Researcher: The target is the cell division protein FtsK from Bacillus, in the stretch given here: MSWARLSDEVASEHYEEAKQFVVTLKVVNVTDLQRKFLIGYVAAAKIMERLEEACIVGRYVHGEGRKVLMNI
The starting binder is an antibody Fv, HC then LC, each numbered sequentially along its own chain: VH: QVQLVESGGGLVKPGGSLRLSCVSSGFSVSDYLMSWVRQAPGGGLEWVANINPVGSRTYYVDSVKGRFTSSRDNTKNSLFLQLNSLRAEDTGIYYCTRIGVSSFNWGQGTLVTVSS VL: DVVLTQSPLSLPVILGQPASISCRSSQSLVNSNGYNLFNWFQQRPGQSPRRLIYKVSNRDSGVPERFSGSGSGTDFTLEISRVEAEDVGIYYCMQLVKGIITFGQGTKVEIK

Predicted complex (target, then binder):
Amino acid sequence: MSWARLSDEVASEHYEEAKQFVVTLKVVNVTDLQRKFLIGYVAAAKIMERLEEACIVGRYVHGEGRKVLMNI
Amino acid sequence: QVQLVESGGGLVKPGGSLRLSCVSSGFSVSDYLMSWVRQAPGGGLEWVANINPVGSRTYYVDSVKGRFTSSRDNTKNSLFLQLNSLRAEDTGIYYCTRIGVSSFNWGQGTLVTVSS
Amino acid sequence: DVVLTQSPLSLPVILGQPASISCRSSQSLVNSNGYNLFNWFQQRPGQSPRRLIYKVSNRDSGVPERFSGSGSGTDFTLEISRVEAEDVGIYYCMQLVKGIITFGQGTKVEIK
């Protein structure tokens, strides 16, 4: 099993819970997902990419993180 | 293939109510920011409402606040817009949209006519 | 809230000639707190809108190369390098800020 396949599976497994967690926040970082779900960086980053594509979170802004678009 | 199909439009008198539906396929409505946009006859596009993926937050254009309510039913992969206390200026085609960075999808629209 | 103002509102064009549509935002998008998603849409007669341009300057899938977008801050432009008959319709700028969508008034493009 490749690392890419494993991280895809972990990301998919946690995505629904991550979405519900993130919509309660004003700002979110990849590390928030890592700590909340005890997952690696790559899986958390894949979750964040899906959230950004769906316009749930905004672009990364260095030093400020990502804003949750309907909570600001 | 992403598809959005609106229904529930019709002719109604001022003060009446309608319930619009948007049945979606090719994606899960629970994964995207969804929107209603309307267009008056001969007029431009006007954003009406947004609903977040889990349904916990909705935003409305000021002219419909207190009269329109957006909701979703994830088990039917559907979005709803309840139109109450309708006015003549609410007349138009109502589109359901799926909002994304790399894509932005529209339904065919459903016509709402508010007339005496 | 953000207001988008398009100019011109009516644009008669000659086949094969360039055309340009401007959109001005009432607030700079550079300092936005939210996600800046600036789009251009085309609505042909009798059809639902379709997106032409996203993120200011990226053509959407299947959009001809004659369409280009540019701009920054408060001023944005859609250009058609060589107008074709199929380009007749109404063009809208749009932005998404803090989960709220704002459209311009529309620019009606017609062949002279």
Every structure and every binding effect discussed here is computed, and none of it has been measured. First trial: alanine in place of HC Ile99, aspartate in place of HC Ser102 and leucine in place of LC Tyr35. Ile99 rests against the target's Cys55, Ser102 hydrogen-bonds to the target's Glu53 through both backbone and side chain, and Tyr35 only grazes the target's Arg59. Rate the set: helps, hurts, or neutral?

Modeller: Hurts, by prediction, so the starting design remains the current lead. Ala99 loses touch with the target. Leu35 gains contact with the target's Cys55, Gly58 and Leu69, but Asp102 keeps only its backbone hydrogen bond. A likely reason is that Asp102 sets a negative charge beside the target's Glu53, which is also negative.

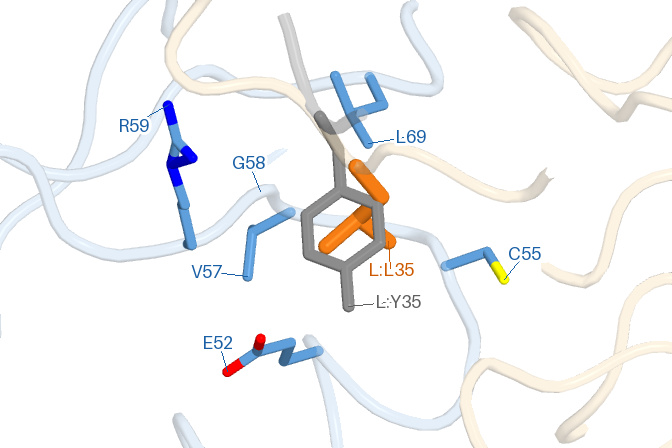
Leucine in place of LC Tyr35, old side chain gray, new one orange and target residues blue, including Arg59 and Leu69. Dashes in these pictures mark polar contacts in a single prediction; a bond that most other predictions lack is treated as absent in the text.

Researcher: Next, glutamate in place of HC Ser30, leucine in place of HC Pro53 and alanine in place of HC Ser102. Ser30, in CDR-H1, hydrogen-bonds through its backbone to the target's Lys19. Pro53, in CDR-H2, lies against the target's Ile56, and Ser102 has its two hydrogen bonds to Glu53. If all three were made, would binding to the target suffer?

Modeller: Yes, the model expects it to suffer badly, and the lead is unchanged. The new side chains can't be placed with confidence, so no new contacts can be quoted. One plausible factor is that Glu30 brings a negative charge near the target's Glu16.

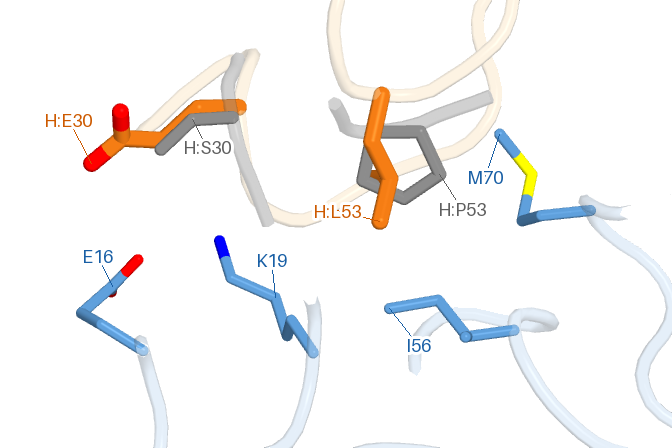
Leucine in place of HC Pro53 and glutamate in place of HC Ser30, near the target's Glu16, Lys19, Ile56 and Met70.

Researcher: Now phenylalanine in place of HC Tyr59, histidine in place of HC Gly100 and alanine in place of HC Ser102. The side chain of Tyr59 hydrogen-bonds to the backbone of the target's Met70 and also packs against that residue. Gly100 skims the target's Glu53 and Cys55, and Ser102 is bonded to Glu53 as before. Does this give better affinity than the current lead has?

Modeller: No, poorer affinity is predicted, and the lead stands. The pose is too uncertain to read contacts from. Phenylalanine has no hydroxyl, so the hydrogen bond from Tyr59 to Met70 is probably lost.

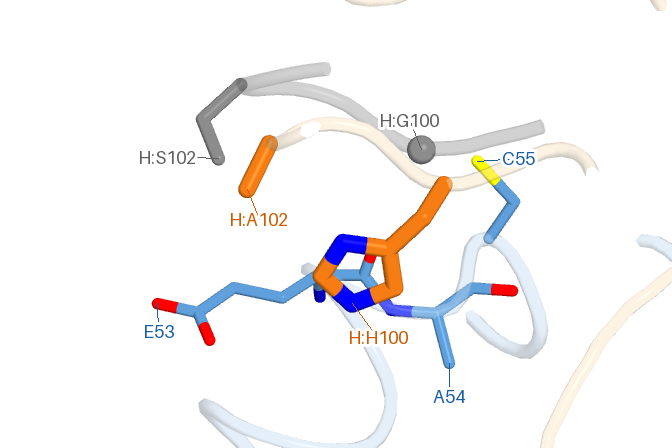
Histidine in place of HC Gly100 and alanine in place of HC Ser102, near the target's Glu53, Ala54 and Cys55.

Researcher: I'm thinking about glycine in place of HC Val101 and asparagine in place of LC Gly99. Val101, in CDR-H3, packs on the target's Glu52 and Glu53 and pairs backbone to backbone with Glu53. LC Gly99, in CDR-L3, just reaches the target's Leu69 and Met70. Worth it?

Modeller: Probably not; binding is predicted to fall, and the lead is kept. The modelled position of the variant isn't reliable. Glycine has no side chain, so the packing that Val101 supplied would presumably disappear.

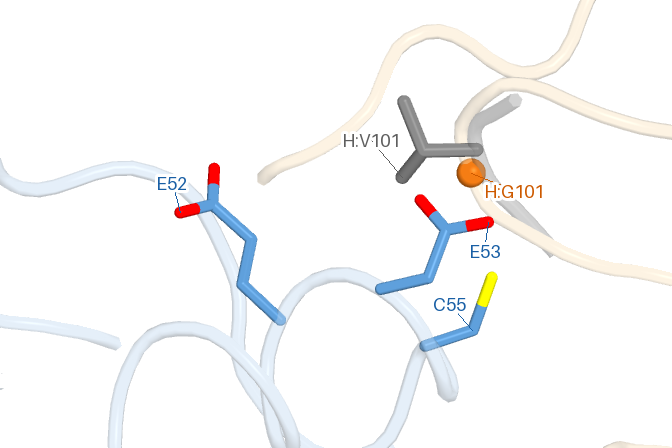
Glycine in place of HC Val101, near the target's Glu52, Glu53 and Cys55.

Researcher: Take asparagine in place of HC Ser30, tryptophan in place of HC Tyr59 and valine in place of HC Ser102. The old residues hold, in turn, Lys19 by a backbone hydrogen bond, Met70 by a side-chain hydrogen bond and packing, and Glu53 by two hydrogen bonds. Does the variant still hold onto the target as well as before?

Modeller: No, it is predicted to hold on less well, and the lead doesn't move. Again there is no trustworthy placement. Valine is close to serine in size but has no hydroxyl, so a lost side-chain hydrogen bond to Glu53 may be part of the cause.

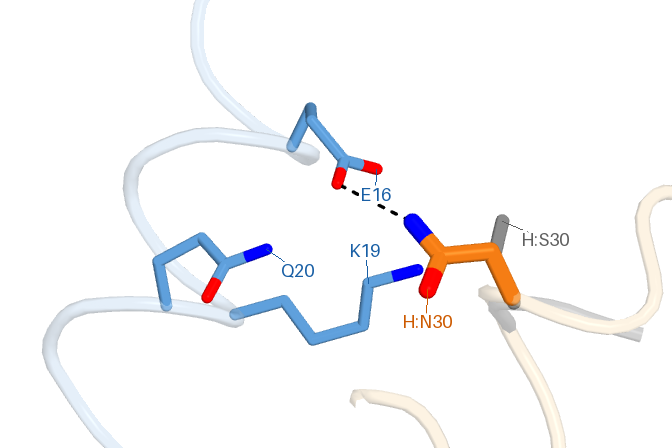
Asparagine in place of HC Ser30, near the target's Glu16, Lys19 and Gln20.

Researcher: Then asparagine in place of HC Ser103, phenylalanine in place of LC Leu37 and arginine in place of LC Gly99. Ser103 sits at the edge of the target's Glu53, Leu37 packs on the target's Cys55, and Gly99 is at the margin of Leu69 and Met70. Would this count as an affinity-maturing change?

Modeller: No, it is expected to erode affinity; the starting design still leads. Asn103 gains a backbone hydrogen bond to Glu53 and Phe37 keeps Cys55, yet Arg99 finds only marginal contact. Elsewhere, HC Leu33 lets go of the target's Ala54 and Cys55, and HC Tyr59 stops packing on Met70. Arginine's charge probably suits the greasy Leu69 and Met70 poorly.

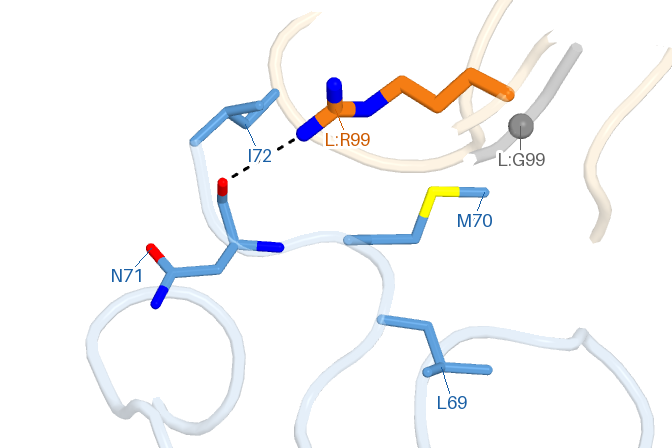
Arginine in place of LC Gly99, with the old binder laid onto the new pose, near the target's Leu69, Met70, Asn71 and Ile72.

Researcher: Rate arginine in place of HC Asn50 with phenylalanine in place of LC Tyr35: helps, hurts, or neutral? Asn50 packs on the target's Met70, while Tyr35 scarcely meets Arg59.

Modeller: Hurts, according to the model, and nothing is carried forward. Phe35 does pack on the target's Gly58 and Leu69, and HC Asp31 adds a salt bridge with the target's Arg50. Against that, Arg50 of the HC hardly meets Met70, and HC Tyr59 loses its packing there. Arginine may simply be too large for the place asparagine filled.

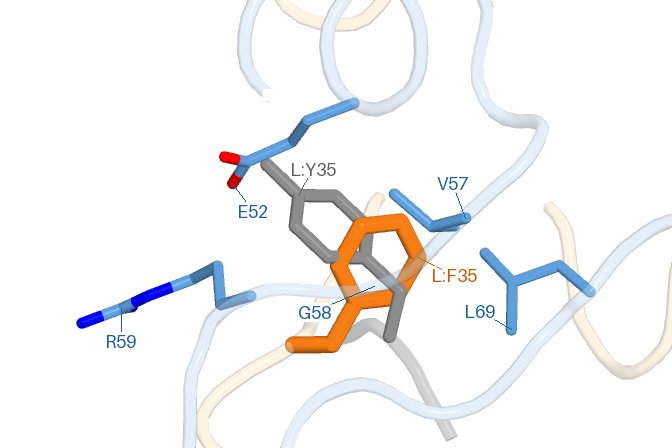
Phenylalanine in place of LC Tyr35, near the target's Glu52, Val57, Gly58, Arg59 and Leu69.

Researcher: Suppose leucine replaces HC Ser30 and tyrosine replaces HC Asn50. Ser30 gives the backbone hydrogen bond to Lys19, and Asn50 the packing on Met70. If both were made, would binding to the target suffer?

Modeller: Yes, a drop is predicted, and the lead holds its place. The contacts can't be read with any certainty. Leucine is nonpolar, a doubtful match for the charged Glu16 and Lys19 of the target.

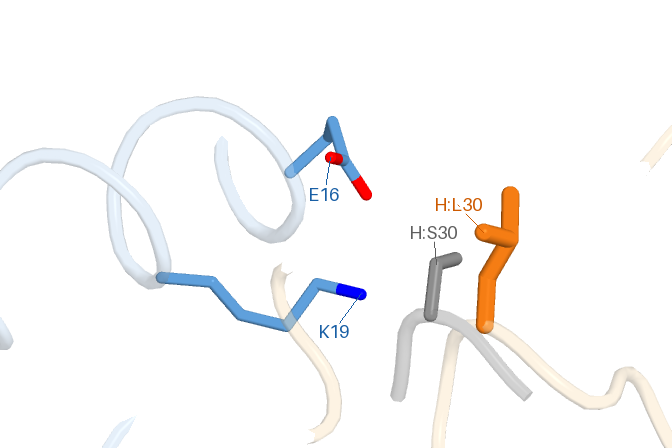
Leucine in place of HC Ser30, near the target's Glu16 and Lys19.

Researcher: Leucine in place of HC Pro53 comes up again, now with glutamine in place of HC Ser103 and tyrosine in place of LC Leu37. Pro53 covers Ile56, Ser103 brushes Glu53, and Leu37 packs on Cys55. Does this trial give better affinity than the current lead has?

Modeller: No, much poorer affinity is predicted, so the lead stays. The model commits to no clear arrangement. Leucine is as greasy as proline, so if position 53 is to blame, proline's compact, rigid shape may be what matters.

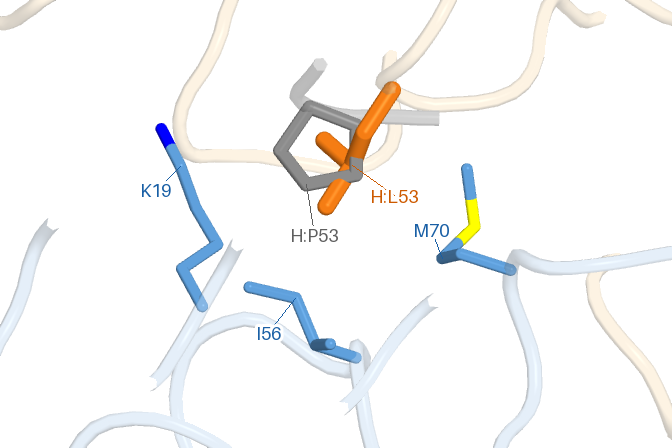
Leucine in place of HC Pro53, near the target's Lys19, Ile56 and Met70.

Researcher: What about tyrosine in place of HC Gly100, tyrosine in place of HC Ser103 and aspartate in place of LC Gly99? All three old residues make only light contact: Gly100 with Glu53 and Cys55, Ser103 with Glu53, and Gly99 with Leu69 and Met70. Worth it?

Modeller: Probably not; a large fall in binding is predicted, and the lead is untouched. New contacts remain unresolved. Asp99 would put a charge beside two nonpolar target residues, a likely mismatch, though the tyrosines could matter as much.

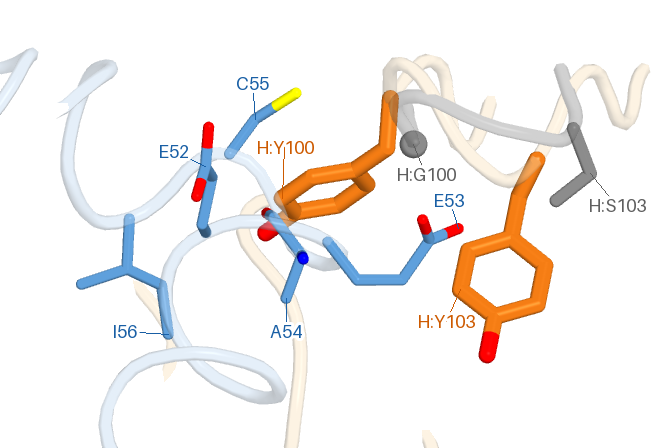
Tyrosine in place of HC Gly100 and of HC Ser103, laid onto the earlier design's pose, near the target's Glu53, Ala54 and Cys55.

Researcher: Next come methionine in place of HC Leu33, arginine in place of HC Pro53 and alanine in place of LC Gly34. Leu33 pairs backbone to backbone with the target's Ala54 and packs on Cys55 and Met70. Pro53 packs on Ile56, and Gly34 has no steady contact. Does the variant still hold onto the target as well as before?

Modeller: No, it is predicted to hold on far less well, and the lead remains. No confident contacts emerge. Arg53 would bring a positive charge close to nonpolar Ile56 and positive Lys19, which probably favors neither.

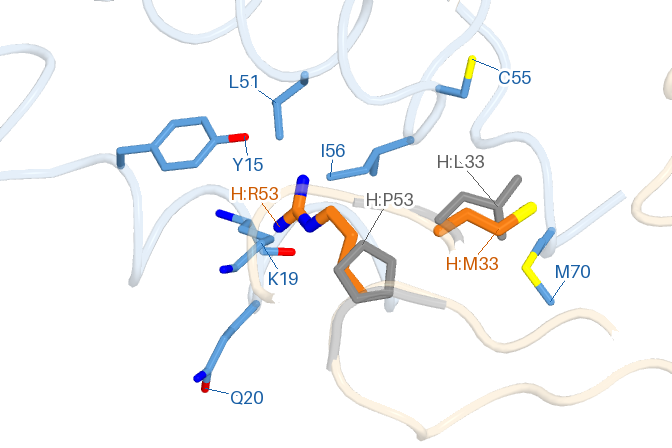
Arginine in place of HC Pro53 and methionine in place of HC Leu33, laid onto the earlier design's pose, near the target's Lys19, Cys55, Ile56 and Met70.

Researcher: Would tyrosine in place of HC Leu33, leucine in place of HC Arg57 and asparagine in place of HC Ser102 count as affinity-maturing? Leu33 has the contacts just described. Arg57 packs on the target's Met70 and Asn71 and hydrogen-bonds to Asn71, while Ser102 bonds to Glu53.

Modeller: No, the prediction is a loss of affinity, and the starting design goes on as lead. Tyr33 keeps Cys55 and hydrogen-bonds to the backbone of the target's Leu69, and Asn102 preserves both bonds to Glu53. Leu57, however, has no steady contact. It can't form arginine's hydrogen bond, which may outweigh the gains.

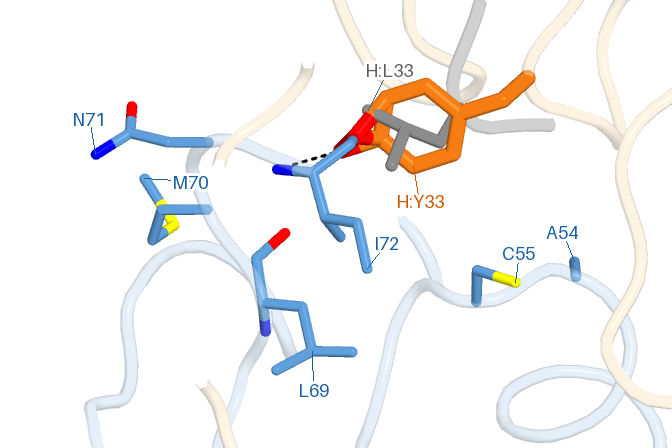
Tyrosine in place of HC Leu33, near the target's Ala54, Cys55, Leu69 and Met70.

Researcher: Rate proline in place of HC Ser102 plus isoleucine in place of LC Tyr35: helps, hurts, or neutral? Ser102 holds Glu53 by backbone and side chain, and Tyr35 lightly touches Arg59.

Modeller: Hurts, and strongly, in the model's estimate; the lead is retained. The variant has no dependable pose. Proline lacks serine's hydroxyl, so the side-chain hydrogen bond to Glu53 can't form, a probable contributor.

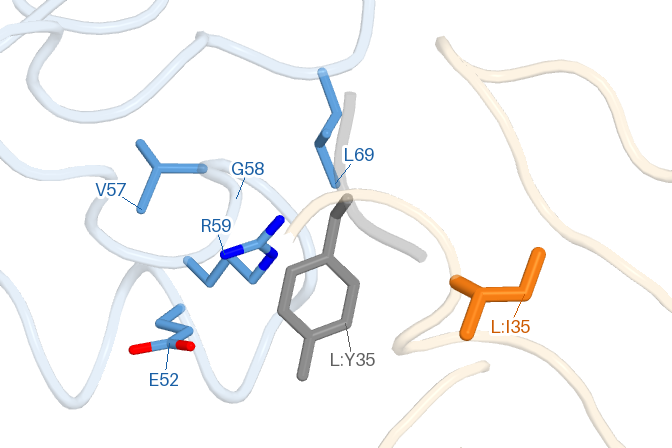
Isoleucine in place of LC Tyr35, laid onto the earlier design's pose, near the target's Glu52, Gly58, Arg59 and Leu69.

Researcher: Now leucine in place of HC Asn52, threonine in place of HC Ser102 and phenylalanine in place of LC Gly99. Asn52 packs on Met70, Ser102 has its two bonds to Glu53, and Gly99 barely meets Leu69 and Met70. If these were made, would binding to the target suffer?

Modeller: No, binding is predicted to improve. All three edits are carried forward in a new current lead. Leu52 still packs on Met70, Thr102 keeps both hydrogen bonds, and Phe99 packs on Leu69 and Met70. HC Leu33 loses most of its contact, so the gain isn't uniform. A broad aromatic ring against nonpolar residues is a likely help, but the three edits can't be separated.

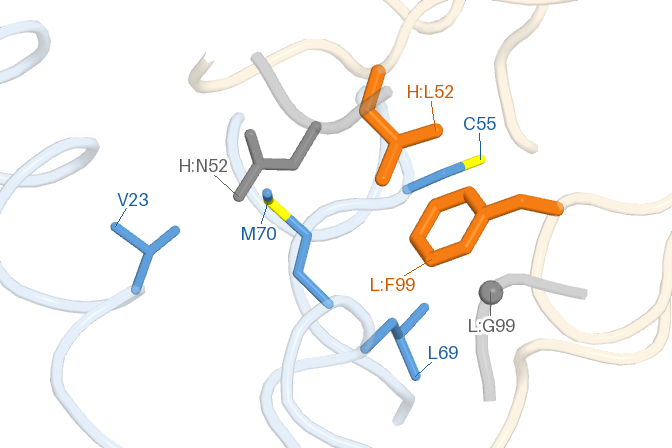
Phenylalanine in place of LC Gly99 and leucine in place of HC Asn52, near the target's Val23, Cys55, Leu69 and Met70.

Researcher: On that lead, tyrosine in place of HC Phe104 and isoleucine in place of LC Tyr35. Phe104 doesn't touch the target, and Tyr35 now packs on Leu69. Does this give better affinity than the current lead has?

Modeller: No, far poorer affinity is predicted, and the lead is kept. Ile35 packs on both Cys55 and Leu69, and HC Pro53 gains Met70, while HC Arg57 loses its hydrogen bond to the Met70 backbone. Those modest shifts don't explain so large a fall.

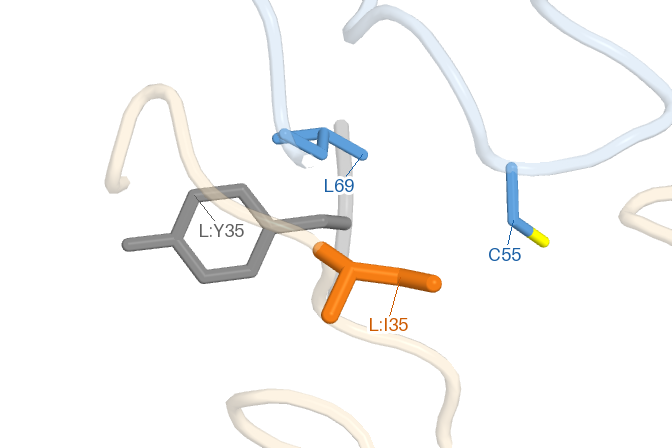
Isoleucine in place of LC Tyr35, near the target's Cys55 and Leu69.

Researcher: I'm considering lysine in place of HC Ser30, isoleucine in place of HC Leu33 and aspartate in place of LC Asn31. Ser30 has its backbone bond to Lys19, Leu33 now barely reaches Ala54, and LC Asn31 makes no steady contact. Worth it?

Modeller: Probably, yes. A gain in binding is predicted, and all three edits join the current lead. Lys30 forms a salt bridge with the target's Glu16 and keeps the backbone bond to Lys19, despite sitting near that like charge. Ile33 packs on Cys55, and LC Asp31 comes near Arg59. The opposite charges of Lys30 and Glu16 are a likely source of the gain, though not an isolated one.

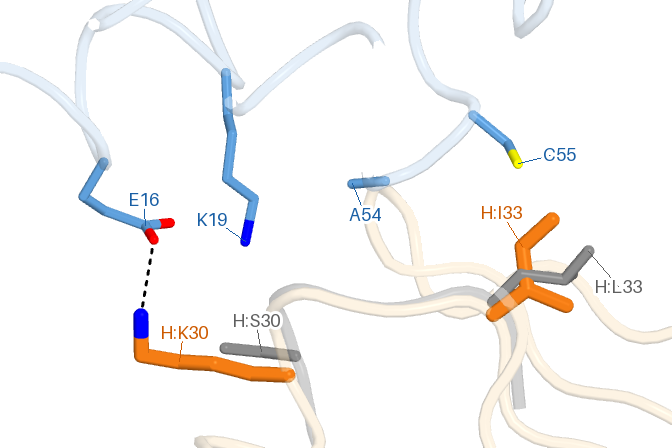
Lysine in place of HC Ser30 and isoleucine in place of HC Leu33, near the target's Glu16, Lys19, Ala54 and Cys55.

Researcher: Next, glycine in place of HC Ser56 and phenylalanine in place of HC Ser103. Ser56 is clear of the target, while Ser103 in this lead hydrogen-bonds to Glu53 through backbone and side chain. Does the variant still hold onto the target as well as before?

Modeller: Yes, and even better, by prediction; both edits enter the current lead. Phe103 gives up the hydrogen bonds and packs on Glu53 instead. HC Tyr32 now packs on Ala54, and HC Ile33 and Pro53 both reach Met70. The larger aromatic surface may repay the lost bonds, but Gly56 came along with it.

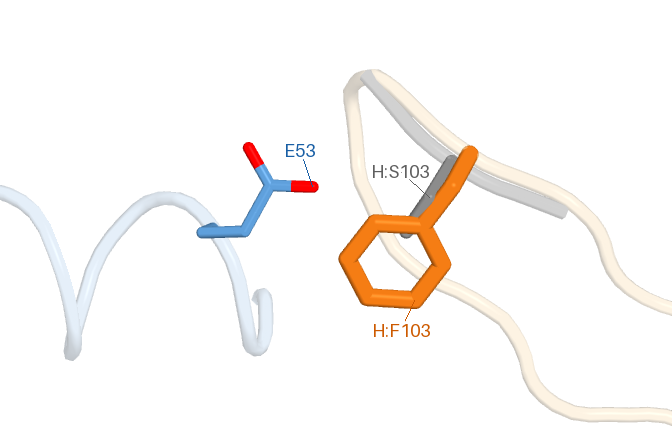
Phenylalanine in place of HC Ser103, near the target's Glu53.

Researcher: Would tryptophan in place of HC Arg57, tryptophan in place of HC Phe103 and leucine in place of LC Gly34 be considered affinity-maturing? Arg57 packs on Met70 and hydrogen-bonds to its backbone, Phe103 packs on Glu53, and Gly34 grazes Arg59 and Leu69.

Modeller: No, affinity is predicted to erode, and the lead stays. Trp103 adds hydrogen bonds to Glu53, but Trp57 shifts to the target's Asn71 and Ile72, Leu34 has no steady contact, and LC Asn33 loses the target's Val61. Giving up arginine's hydrogen bond to Met70 is a plausible cost.

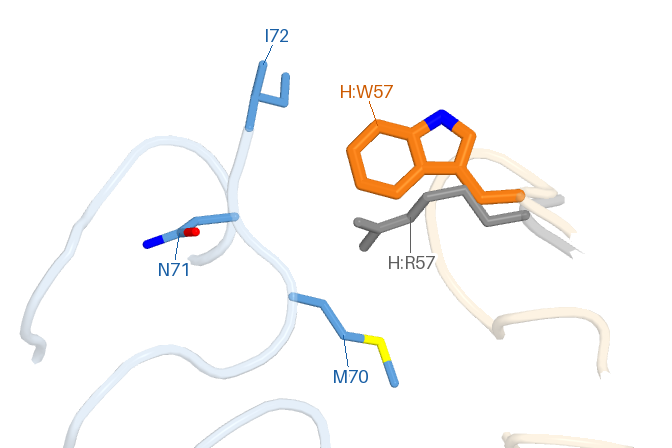
Tryptophan in place of HC Arg57, near the target's Met70, Asn71 and Ile72.

Researcher: Which design comes out best overall?

Modeller: The lead set by the serine-to-phenylalanine edit at HC 103, predicted to bind far better than the start. It carries HC Lys30, Ile33, Leu52, Gly56, Thr102 and Phe103, with LC Asp31 and Phe99: VH: QVQLVESGGGLVKPGGSLRLSCVSSGFSVKDYIMSWVRQAPGGGLEWVANILPVGGRTYYVDSVKGRFTSSRDNTKNSLFLQLNSLRAEDTGIYYCTRIGVTFFNWGQGTLVTVSS VL: DVVLTQSPLSLPVILGQPASISCRSSQSLVDSNGYNLFNWFQQRPGQSPRRLIYKVSNRDSGVPERFSGSGSGTDFTLEISRVEAEDVGIYYCMQLVKFIITFGQGTKVEIK

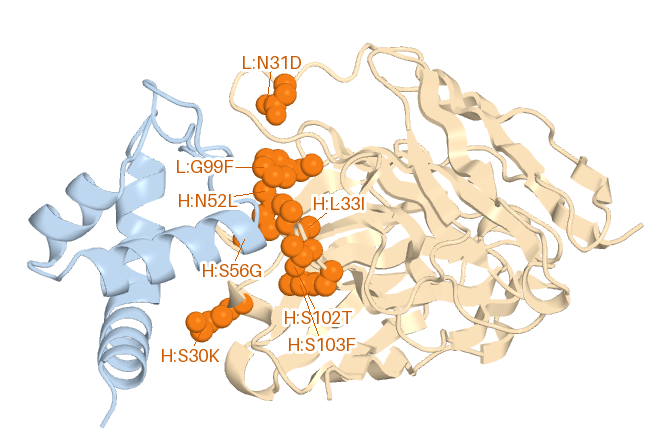
The whole final complex, target pale blue and binder pale orange, with the side chains that differ from the start as orange spheres.

Researcher: So what does this target want from a binder?

Modeller: The predictions favor matching charge at one edge. At HC 30, lysine can pair with Glu16, while glutamate, asparagine and leucine all appear in losing sets. HC Asp31, never edited, bridges Lys19 and Arg50, and LC Asp31 bridges Arg59 in the final model.

Around Cys55, Ile56, Leu69 and Met70, they favor nonpolar side chains of the right shape: isoleucine at HC 33, leucine at HC 52, proline at HC 53 and phenylalanine at LC 99. Every set that replaces Pro53 falls far, and charged or polar residues at LC 99 fare poorly. HC Arg57 and Tyr59 are best left alone, since each adds a hydrogen bond to the Met70 backbone and no replacement tried does well.

Near Glu53, keep HC Val101 and favor threonine at HC 102, which retains the hydroxyl; avoid aspartate there. Asparagine also loses despite keeping the bonds, so the hydroxyl isn't proven to be the cause. At HC 103, phenylalanine does well, but tyrosine and tryptophan sit in losing sets, so aromaticity alone is no guarantee.

Leave LC Tyr35 in place too: leucine, phenylalanine and isoleucine all lose there, even when they gain contacts. Since every trial combined edits, these are leanings for each position, not separate proofs.